# Mutating a nanobody against a cyclophilin TM1367-like protein

The target is a cyclophilin TM1367-like domain-containing protein from a Thermoproteota archaeon.

Target sequence: MWGLVESVESYLVEVVMPSGKADIEIKRHLSPLTAERLYRNLPKRALVVRDGPKVYLFVEMTSKLEKGRRELRRGEVAFVPSKEALLIALKRMRLPSPVLLLGRVVSGLEVFESAATGQTAHVRRKDEP

Starting nanobody, numbered sequentially along the chain: QVQLVESGGGLVQAGGSLRLSCAASGSSIRGYLVGWYRQAPGKQREVVATSKDVDTLNYADSVKGRFTISRDNDKNTVDLQMNNLKPEDTADYYCRAILLEGSEDLPSYWGQGTQVTVSS

Modelled complex:
Amino acid sequence: MWGLVESVESYLVEVVMPSGKADIEIKRHLSPLTAERLYRNLPKRALVVRDGPKVYLFVEMTSKLEKGRRELRRGEVAFVPSKEALLIALKRMRLPSPVLLLGRVVSGLEVFESAATGQTAHVRRKDEP
Amino acid sequence: QVQLVESGGGLVQAGGSLRLSCAASGSSIRGYLVGWYRQAPGKQREVVATSKDVDTLNYADSVKGRFTISRDNDKNTVDLQMNNLKPEDTADYYCRAILLEGSEDLPSYWGQGTQVTVSS
């Protein structure tokens, strides 16, 4: 029954912050239309906004209608349609409006712990092996 | 709800200066991150400078030392002084206001833009 457990398609995205680099794994099956649109539109220079445990990267792209969710775990990454932004969750949280889950930070989560409003992040595709 | 209107764009020779102004109405800009963005033909929109408050300012590396953002909360304006302009600075310039409080019901606001052309 191989192939019935999980999607095999993932995108690796690098986020360069003033404090260092982080890697995000985007699992295409979570929000396939948004994931593809994001990846196709990289690289992006994104304004950083910090709101407590929420780190927003304003990537300024529209999304297609997809099923959202209101909960995020620490290290998860979602797209917030109303802000046209990526949201990195620094702790488990419940959100007032649905967000489009994309994946998670797989390395460098601590880079976002020092994120400050007004910084610029460089969001780019990570090279394939 | 905030409305933003940009002014001050125009044609200027390389090495010249322009001052852009972003006038806000409908609400005070206190509590908003206000930024200037630009979009050159065929390029993605990019952040140029931001003002979190009167004293907390940030600049893109490409404009640091040449551009100065300033905020006047009493006049409800955010200005961008652009000095030593280069042809690469040619773009549509946009003002944006982002509410820093955690309300998801308040979207960010954009102005209509003002065009800056720097001739060589």

All structures and binding effects here are computed, and only experiments could confirm them.

## Trial 1: L33F/I98L

The binder with L33F/I98L is predicted to be a far weaker hit than the parent sequence, which for now is the starting nanobody. In the parent, Leu33 of CDR1 rests against the target's Leu47 and Thr117, while Ile98 of CDR3 meets the target's Phe58. The variant cannot be placed reliably on the target. Both sites stay hydrophobic, so shape may be the problem, but the two mutations cannot be judged separately.

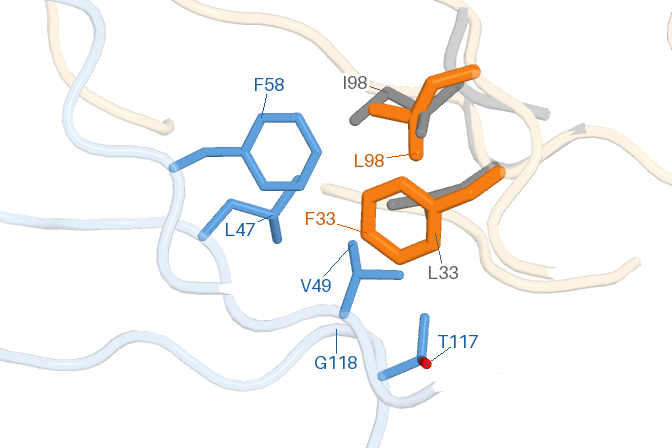
L33F/I98L laid onto the parent's pose, with old side chains gray, new ones orange, and target residues Leu47, Val49, Phe58, Thr117 and Gly118 blue. Only one of the repeated predictions is pictured each time, with dashes for its possible hydrogen bonds; the discussion ignores those that don't recur across predictions.

## Trial 2: R96I

Next comes R96I, which leaves predicted binding about the same. Arg96 in CDR3 lies against the target's Phe58 and forms a salt bridge with its Glu60, whereas isoleucine only grazes the target's Leu47. The binder's Tyr37 also leaves Glu60, but it and the binder's Val47 now reach that leucine. This new hydrophobic contact may offset the lost polar ones. The parent is retained.

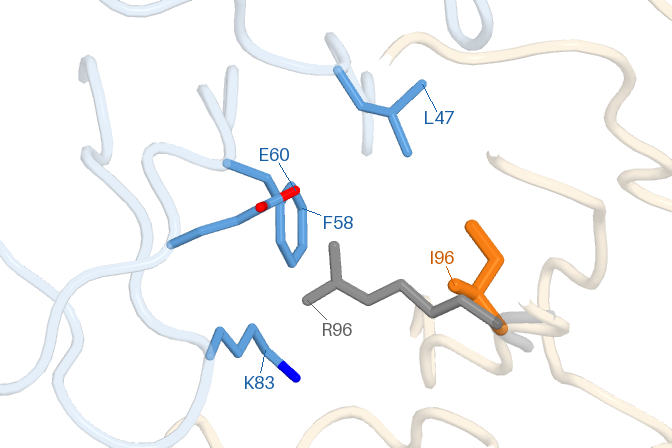
R96I with target residues Leu47, Phe58, Glu60 and Lys83.

## Trial 3: I98P

Relative to the parent sequence, I98P makes the nanobody a much poorer predicted binder. Isoleucine's contact with the target's Phe58 gives way to a complex with no dependable arrangement. Proline has less reach, restricts the backbone and lacks an amide hydrogen, any of which could disturb the base of CDR3.

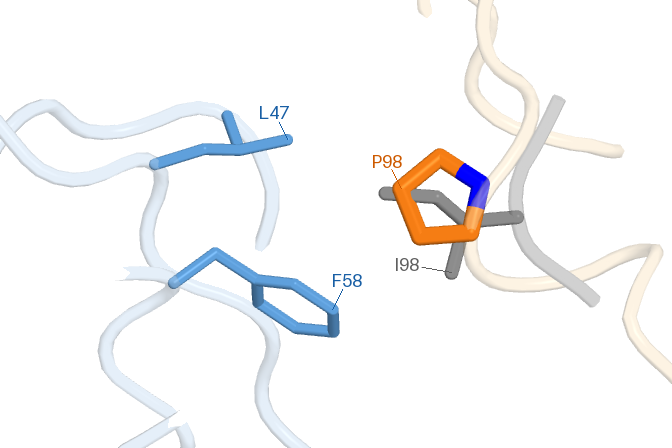
I98P with target residues Leu47 and Phe58.

## Trial 4: I98F

For I98F, predicted binding is lower. An aromatic ring might seem a natural partner for the target's Phe58, yet the variant's position on the target is uncertain. Since proline also fares poorly, the site probably favors the size and branched shape of isoleucine, which stays.

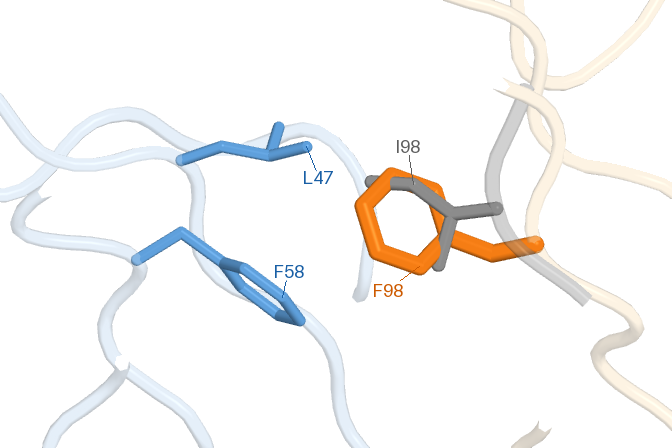
I98F beside the target's Leu47 and Phe58.

## Trial 5: T50Y

T50Y renders the binder less sticky toward the target in the prediction. Thr50 in CDR2 sits against Leu47, on a strand of the target. With tyrosine, no trustworthy binding mode emerges, perhaps because the ring needs more room than this spot offers.

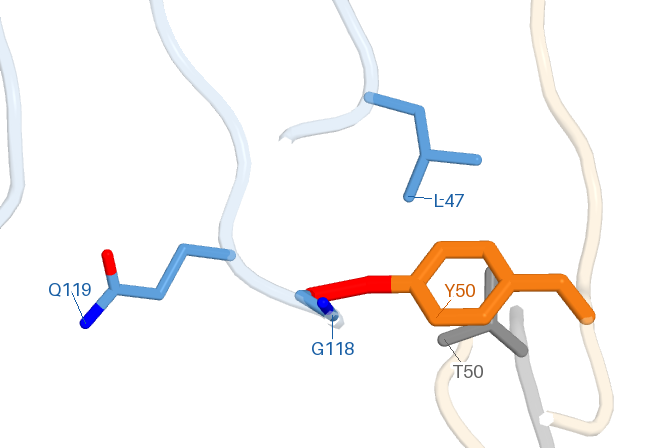
T50Y with target residues Leu47, Gly118 and Gln119.

## Trial 6: R96E/L106D

The binder with R96E/L106D is expected to be a much weaker hit than the parent sequence. In the parent's CDR3, Arg96 pairs with the target's Glu60 and Leu106 brushes the target's Lys83. The variant finds no convincing placement. An acid at 106 could in principle attract the lysine, while one at 96 could repel Glu60, but their separate effects are unresolved.

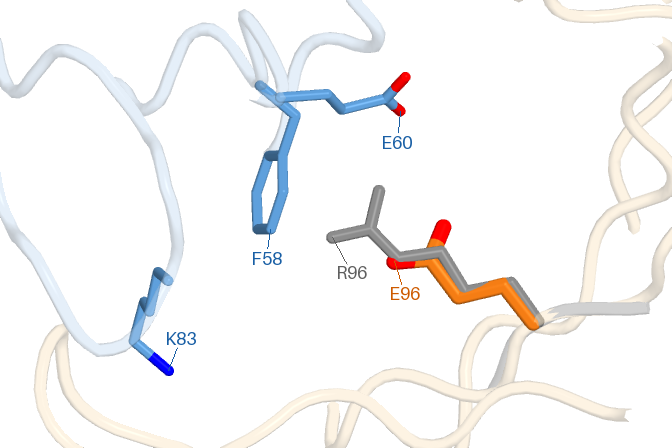
R96E laid onto the parent's pose, with target residues Phe58, Glu60 and Lys83.

## Trial 7: R96D

Now consider R96D, which badly hurts predicted binding. Arginine's contacts with the target's Phe58 and Glu60 give way to an unsettled complex. Neutral isoleucine is tolerated here, so losing the salt bridge is unlikely to be the whole explanation. Putting a negative charge near Glu60 probably adds a penalty of its own.

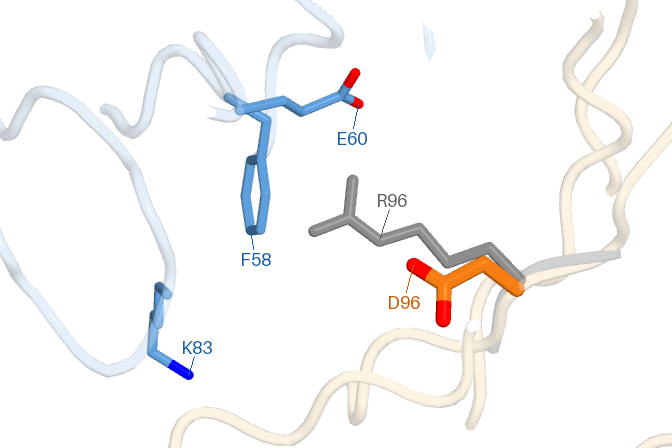
R96D with target residues Phe58, Glu60 and Lys83.

## Trial 8: R30G/V34I

Relative to the parent sequence, R30G/V34I makes the nanobody a far better predicted binder. Neither CDR1 position touches the target consistently, before or after, but the binder shifts. Its framework Gln44 trades packing against the target's Lys44 for Asn41, its Arg45 backbone hydrogen-bonds to that lysine, and its Val47 meets the target's Arg45.

Glycine's flexibility or isoleucine's extra bulk may act indirectly through the nanobody's own structure, and neither can take the credit alone. Both mutations enter the parent sequence.

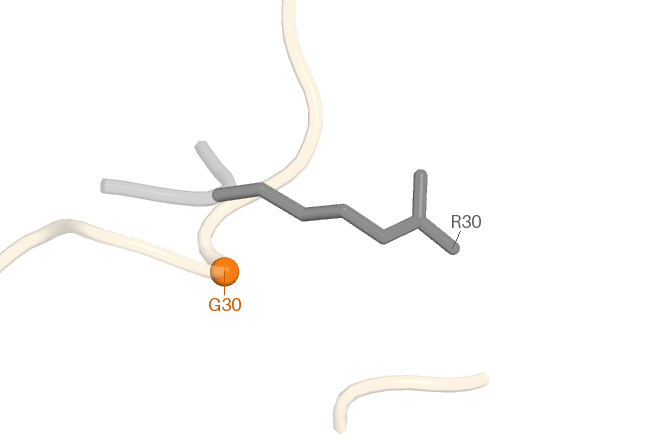
R30G, with no target residue close enough to be drawn.

## Trial 9: T50F/E104L

For T50F/E104L, predicted binding is sharply lower. In the new parent, Thr50 touches the target's Leu47 and hydrogen-bonds to its Gly118 backbone. Phenylalanine keeps the former contact but cannot make the bond. In CDR3, Glu104 only skims the target's Lys83, whereas leucine nestles among the target's Tyr56, Val80, Lys83, Leu95 and Pro96.

The binder also moves, losing its backbone hydrogen bonds to the target's Lys44 and Lys83. Given the T50Y result, the ring at 50 is a plausible cause, although this trial does not isolate it.

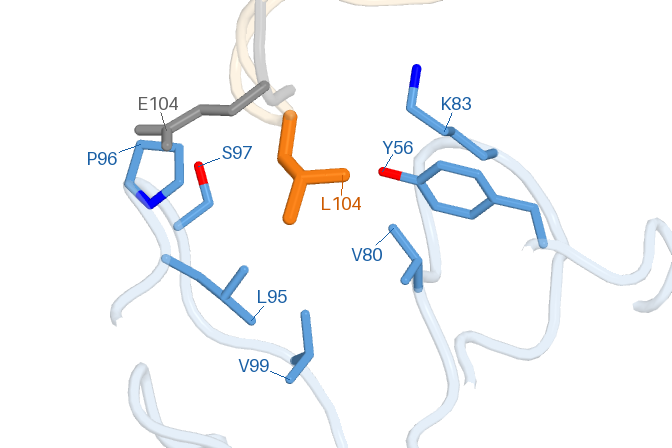
E104L, with the parent laid onto the new pose, among target residues including Tyr56, Val80, Lys83, Leu95 and Pro96.

## Trial 10: E104W

E104W renders the binder stickier toward the target in the prediction. Where glutamate hardly reaches the target's Lys83, tryptophan lies against Lys54, Val80, Leu87, Leu95, Pro96, Ser97 and Val99, and its backbone hydrogen-bonds to Lys83. The broad indole ring seems well suited to this largely nonpolar pocket, apparently outweighing the loss of the neighboring Asp105 backbone's bond to the same lysine. E104W is carried forward.

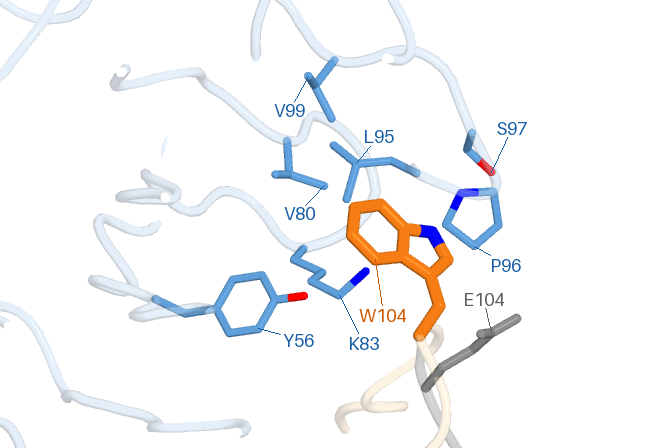
E104W among target residues including Val80, Lys83, Leu95, Pro96 and Val99.

## Trial 11: K52E

The binder with K52E is a far weaker predicted hit than the parent sequence. Lys52 in CDR2 leans on Thr117 in a target loop, which the shorter glutamate scarcely reaches. The binder's Leu33 loses the target's Leu47, and framework contacts with the target's Lys44 and Arg45 disappear. No salt bridge is lost, so lysine's long hydrocarbon stem may matter as much as its charge.

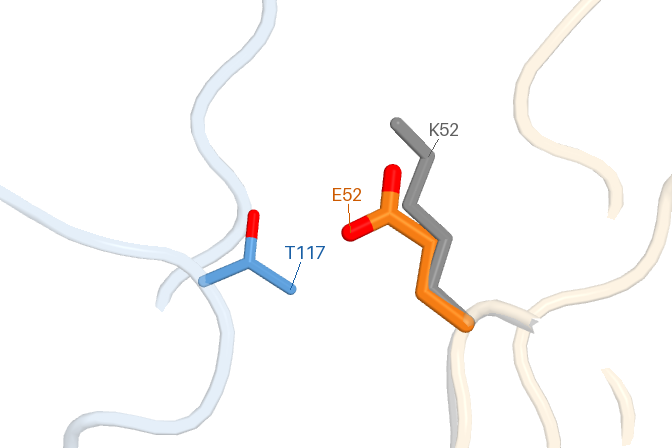
K52E beside the target's Thr117, with the parent laid onto the new pose.

## Trial 12: W104D

Let's talk about W104D, which greatly reduces predicted binding. Aspartate forms a salt bridge with the target's Lys54 and a hydrogen bond with Tyr56, but it also sits near the like-charged Asp51 and gives up tryptophan's extensive packing. The new polar contacts appear to be poor compensation for an emptied pocket.

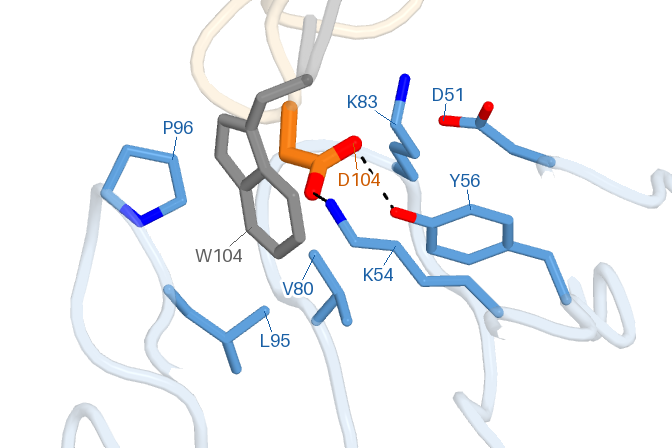
W104D with target residues including Asp51, Lys54, Tyr56 and Pro96.

## Trial 13: E101T

Relative to the parent sequence, E101T makes the nanobody a better predicted binder. Neither side chain at this CDR3 position holds a lasting contact with the target, and the binder's Leu106 even loses touch with the target's Val49. The contacts do not explain the gain, though a change in loop shape or charge might. E101T joins the parent sequence.

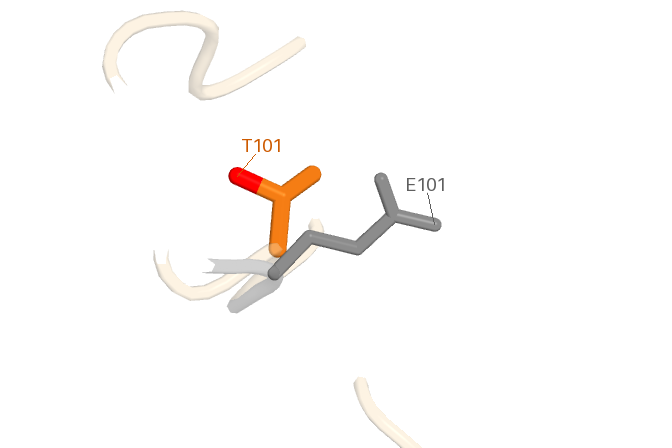
E101T, with no target residue near enough to be drawn.

## Trial 14: L33Y

For L33Y, predicted binding is much lower. Leu33 in the parent fits against the target's Leu47, Thr117 and Gly118, while the tyrosine variant has no reliable docked position. Together with the earlier variant containing L33F, this suggests that an aromatic ring is too bulky here.

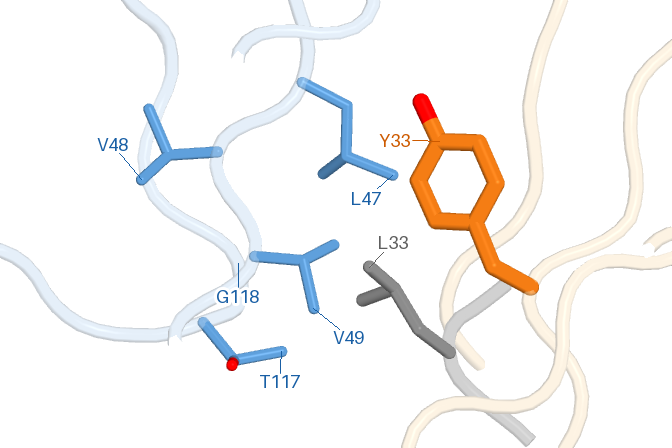
L33Y with target residues including Leu47, Thr117 and Gly118.

## Trial 15: W104D

Applied to the parent sequence that now carries E101T, W104D renders the binder far less sticky in the prediction. The parent's tryptophan fills its pocket and also hydrogen-bonds to the target's Ser97. Aspartate bonds to the target's Tyr56 and, through its backbone, to Ser82, but packs only against Pro96. The binder's Thr50 also loses its bond to Gly118. No close approach to Asp51 appears this time, so lost packing is the likelier common cause.

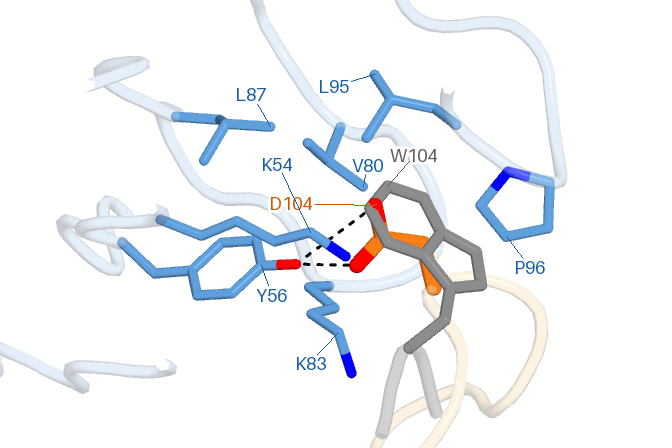
W104D with target residues including Tyr56, Val80, Leu87, Leu95 and Pro96.

## Trial 16: R96L

The binder with R96L is predicted to be a weaker hit than the parent sequence. Leucine gives up the salt bridge with the target's Glu60 for a glancing contact with Leu47, and the binder's Leu33 loses the target's Thr117. Unlike with R96I, no new framework packing against Leu47 appears. That may explain the difference, although both the side chain and the parent differ between these trials.

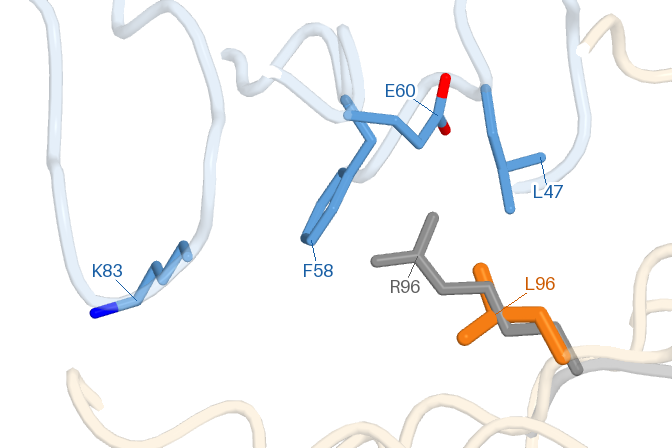
R96L with target residues Leu47, Phe58, Glu60 and Lys83.

## Trial 17: W104E

Turning to W104E, this mutation severely hurts predicted binding. Restoring the original glutamate preserves the backbone hydrogen bond to the target's Lys83, but of tryptophan's packing partners only Pro96 remains. The binder's Val47, Thr50 and Ala60 lose contacts too. Although longer than aspartate, glutamate seems just as unable to replace a large nonpolar surface.

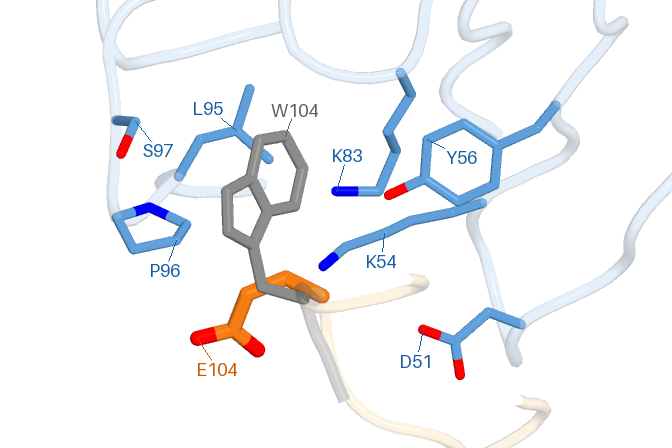
W104E with target residues including Asp51, Lys54, Lys83 and Pro96.

## Trial 18: T50W

Relative to the parent sequence, T50W makes the nanobody a far poorer predicted binder. Threonine's fit against the target's Leu47 and its bond to the Gly118 backbone give way to a complex that cannot be modelled with confidence. Every variant with an aromatic residue at 50 fares worse, which points to a tight space.

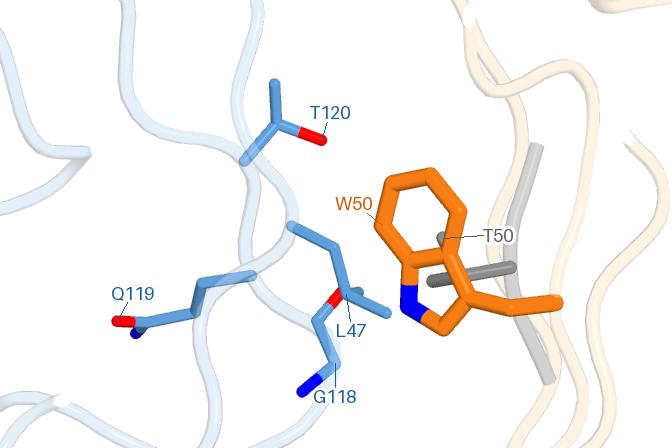
T50W with target residues Leu47, Gly118, Gln119 and Thr120.

## The resulting design

The best design carries R30G/V34I/E101T/E104W. It is predicted to bind far better than the starting nanobody, and its interface is modelled with confidence.

Final sequence: QVQLVESGGGLVQAGGSLRLSCAASGSSIGGYLIGWYRQAPGKQREVVATSKDVDTLNYADSVKGRFTISRDNDKNTVDLQMNNLKPEDTADYYCRAILLTGSWDLPSYWGQGTQVTVSS

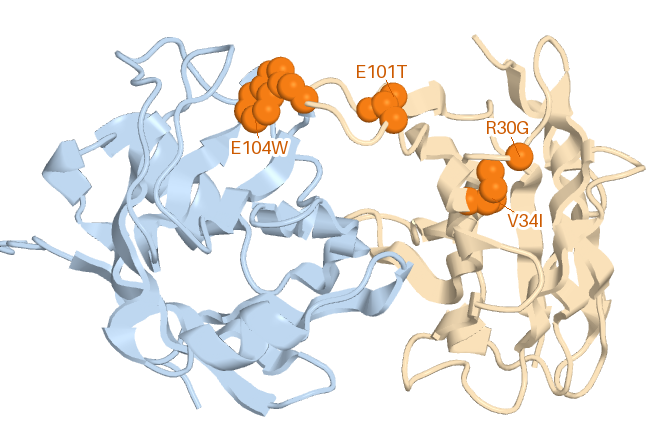
The whole final complex, with the target pale blue, the binder pale orange and side chains that differ from the start as orange spheres.

## What this target wants from a binder

The predictions favor a large hydrophobic side chain at binder position 104, where tryptophan occupies the pocket around the target's Val80, Leu87, Leu95, Pro96 and Val99. Around the target's Leu47, Phe58, Thr117 and Gly118, they favor compact residues: leucine at 33, isoleucine at 98 and threonine at 50, with its hydrogen bond to the target backbone. Lysine is preferred at 52, and arginine at 96 opposite the target's Glu60, although isoleucine is tolerated there in the starting design.

The framework completes the modelled interface. The binder's Tyr37 and Trp110 meet the target's Glu60, while its Gln44, Arg45, Val47 and Ala60 engage the target's Asn41, Lys44 and Arg45 between them. Away from direct contact, the predictions favor Gly30 and Ile34 as a pair, and Thr101.

They argue against aromatic rings at binder positions 33, 50 and 98, proline at 98, and acidic side chains at 52, 96 and 104.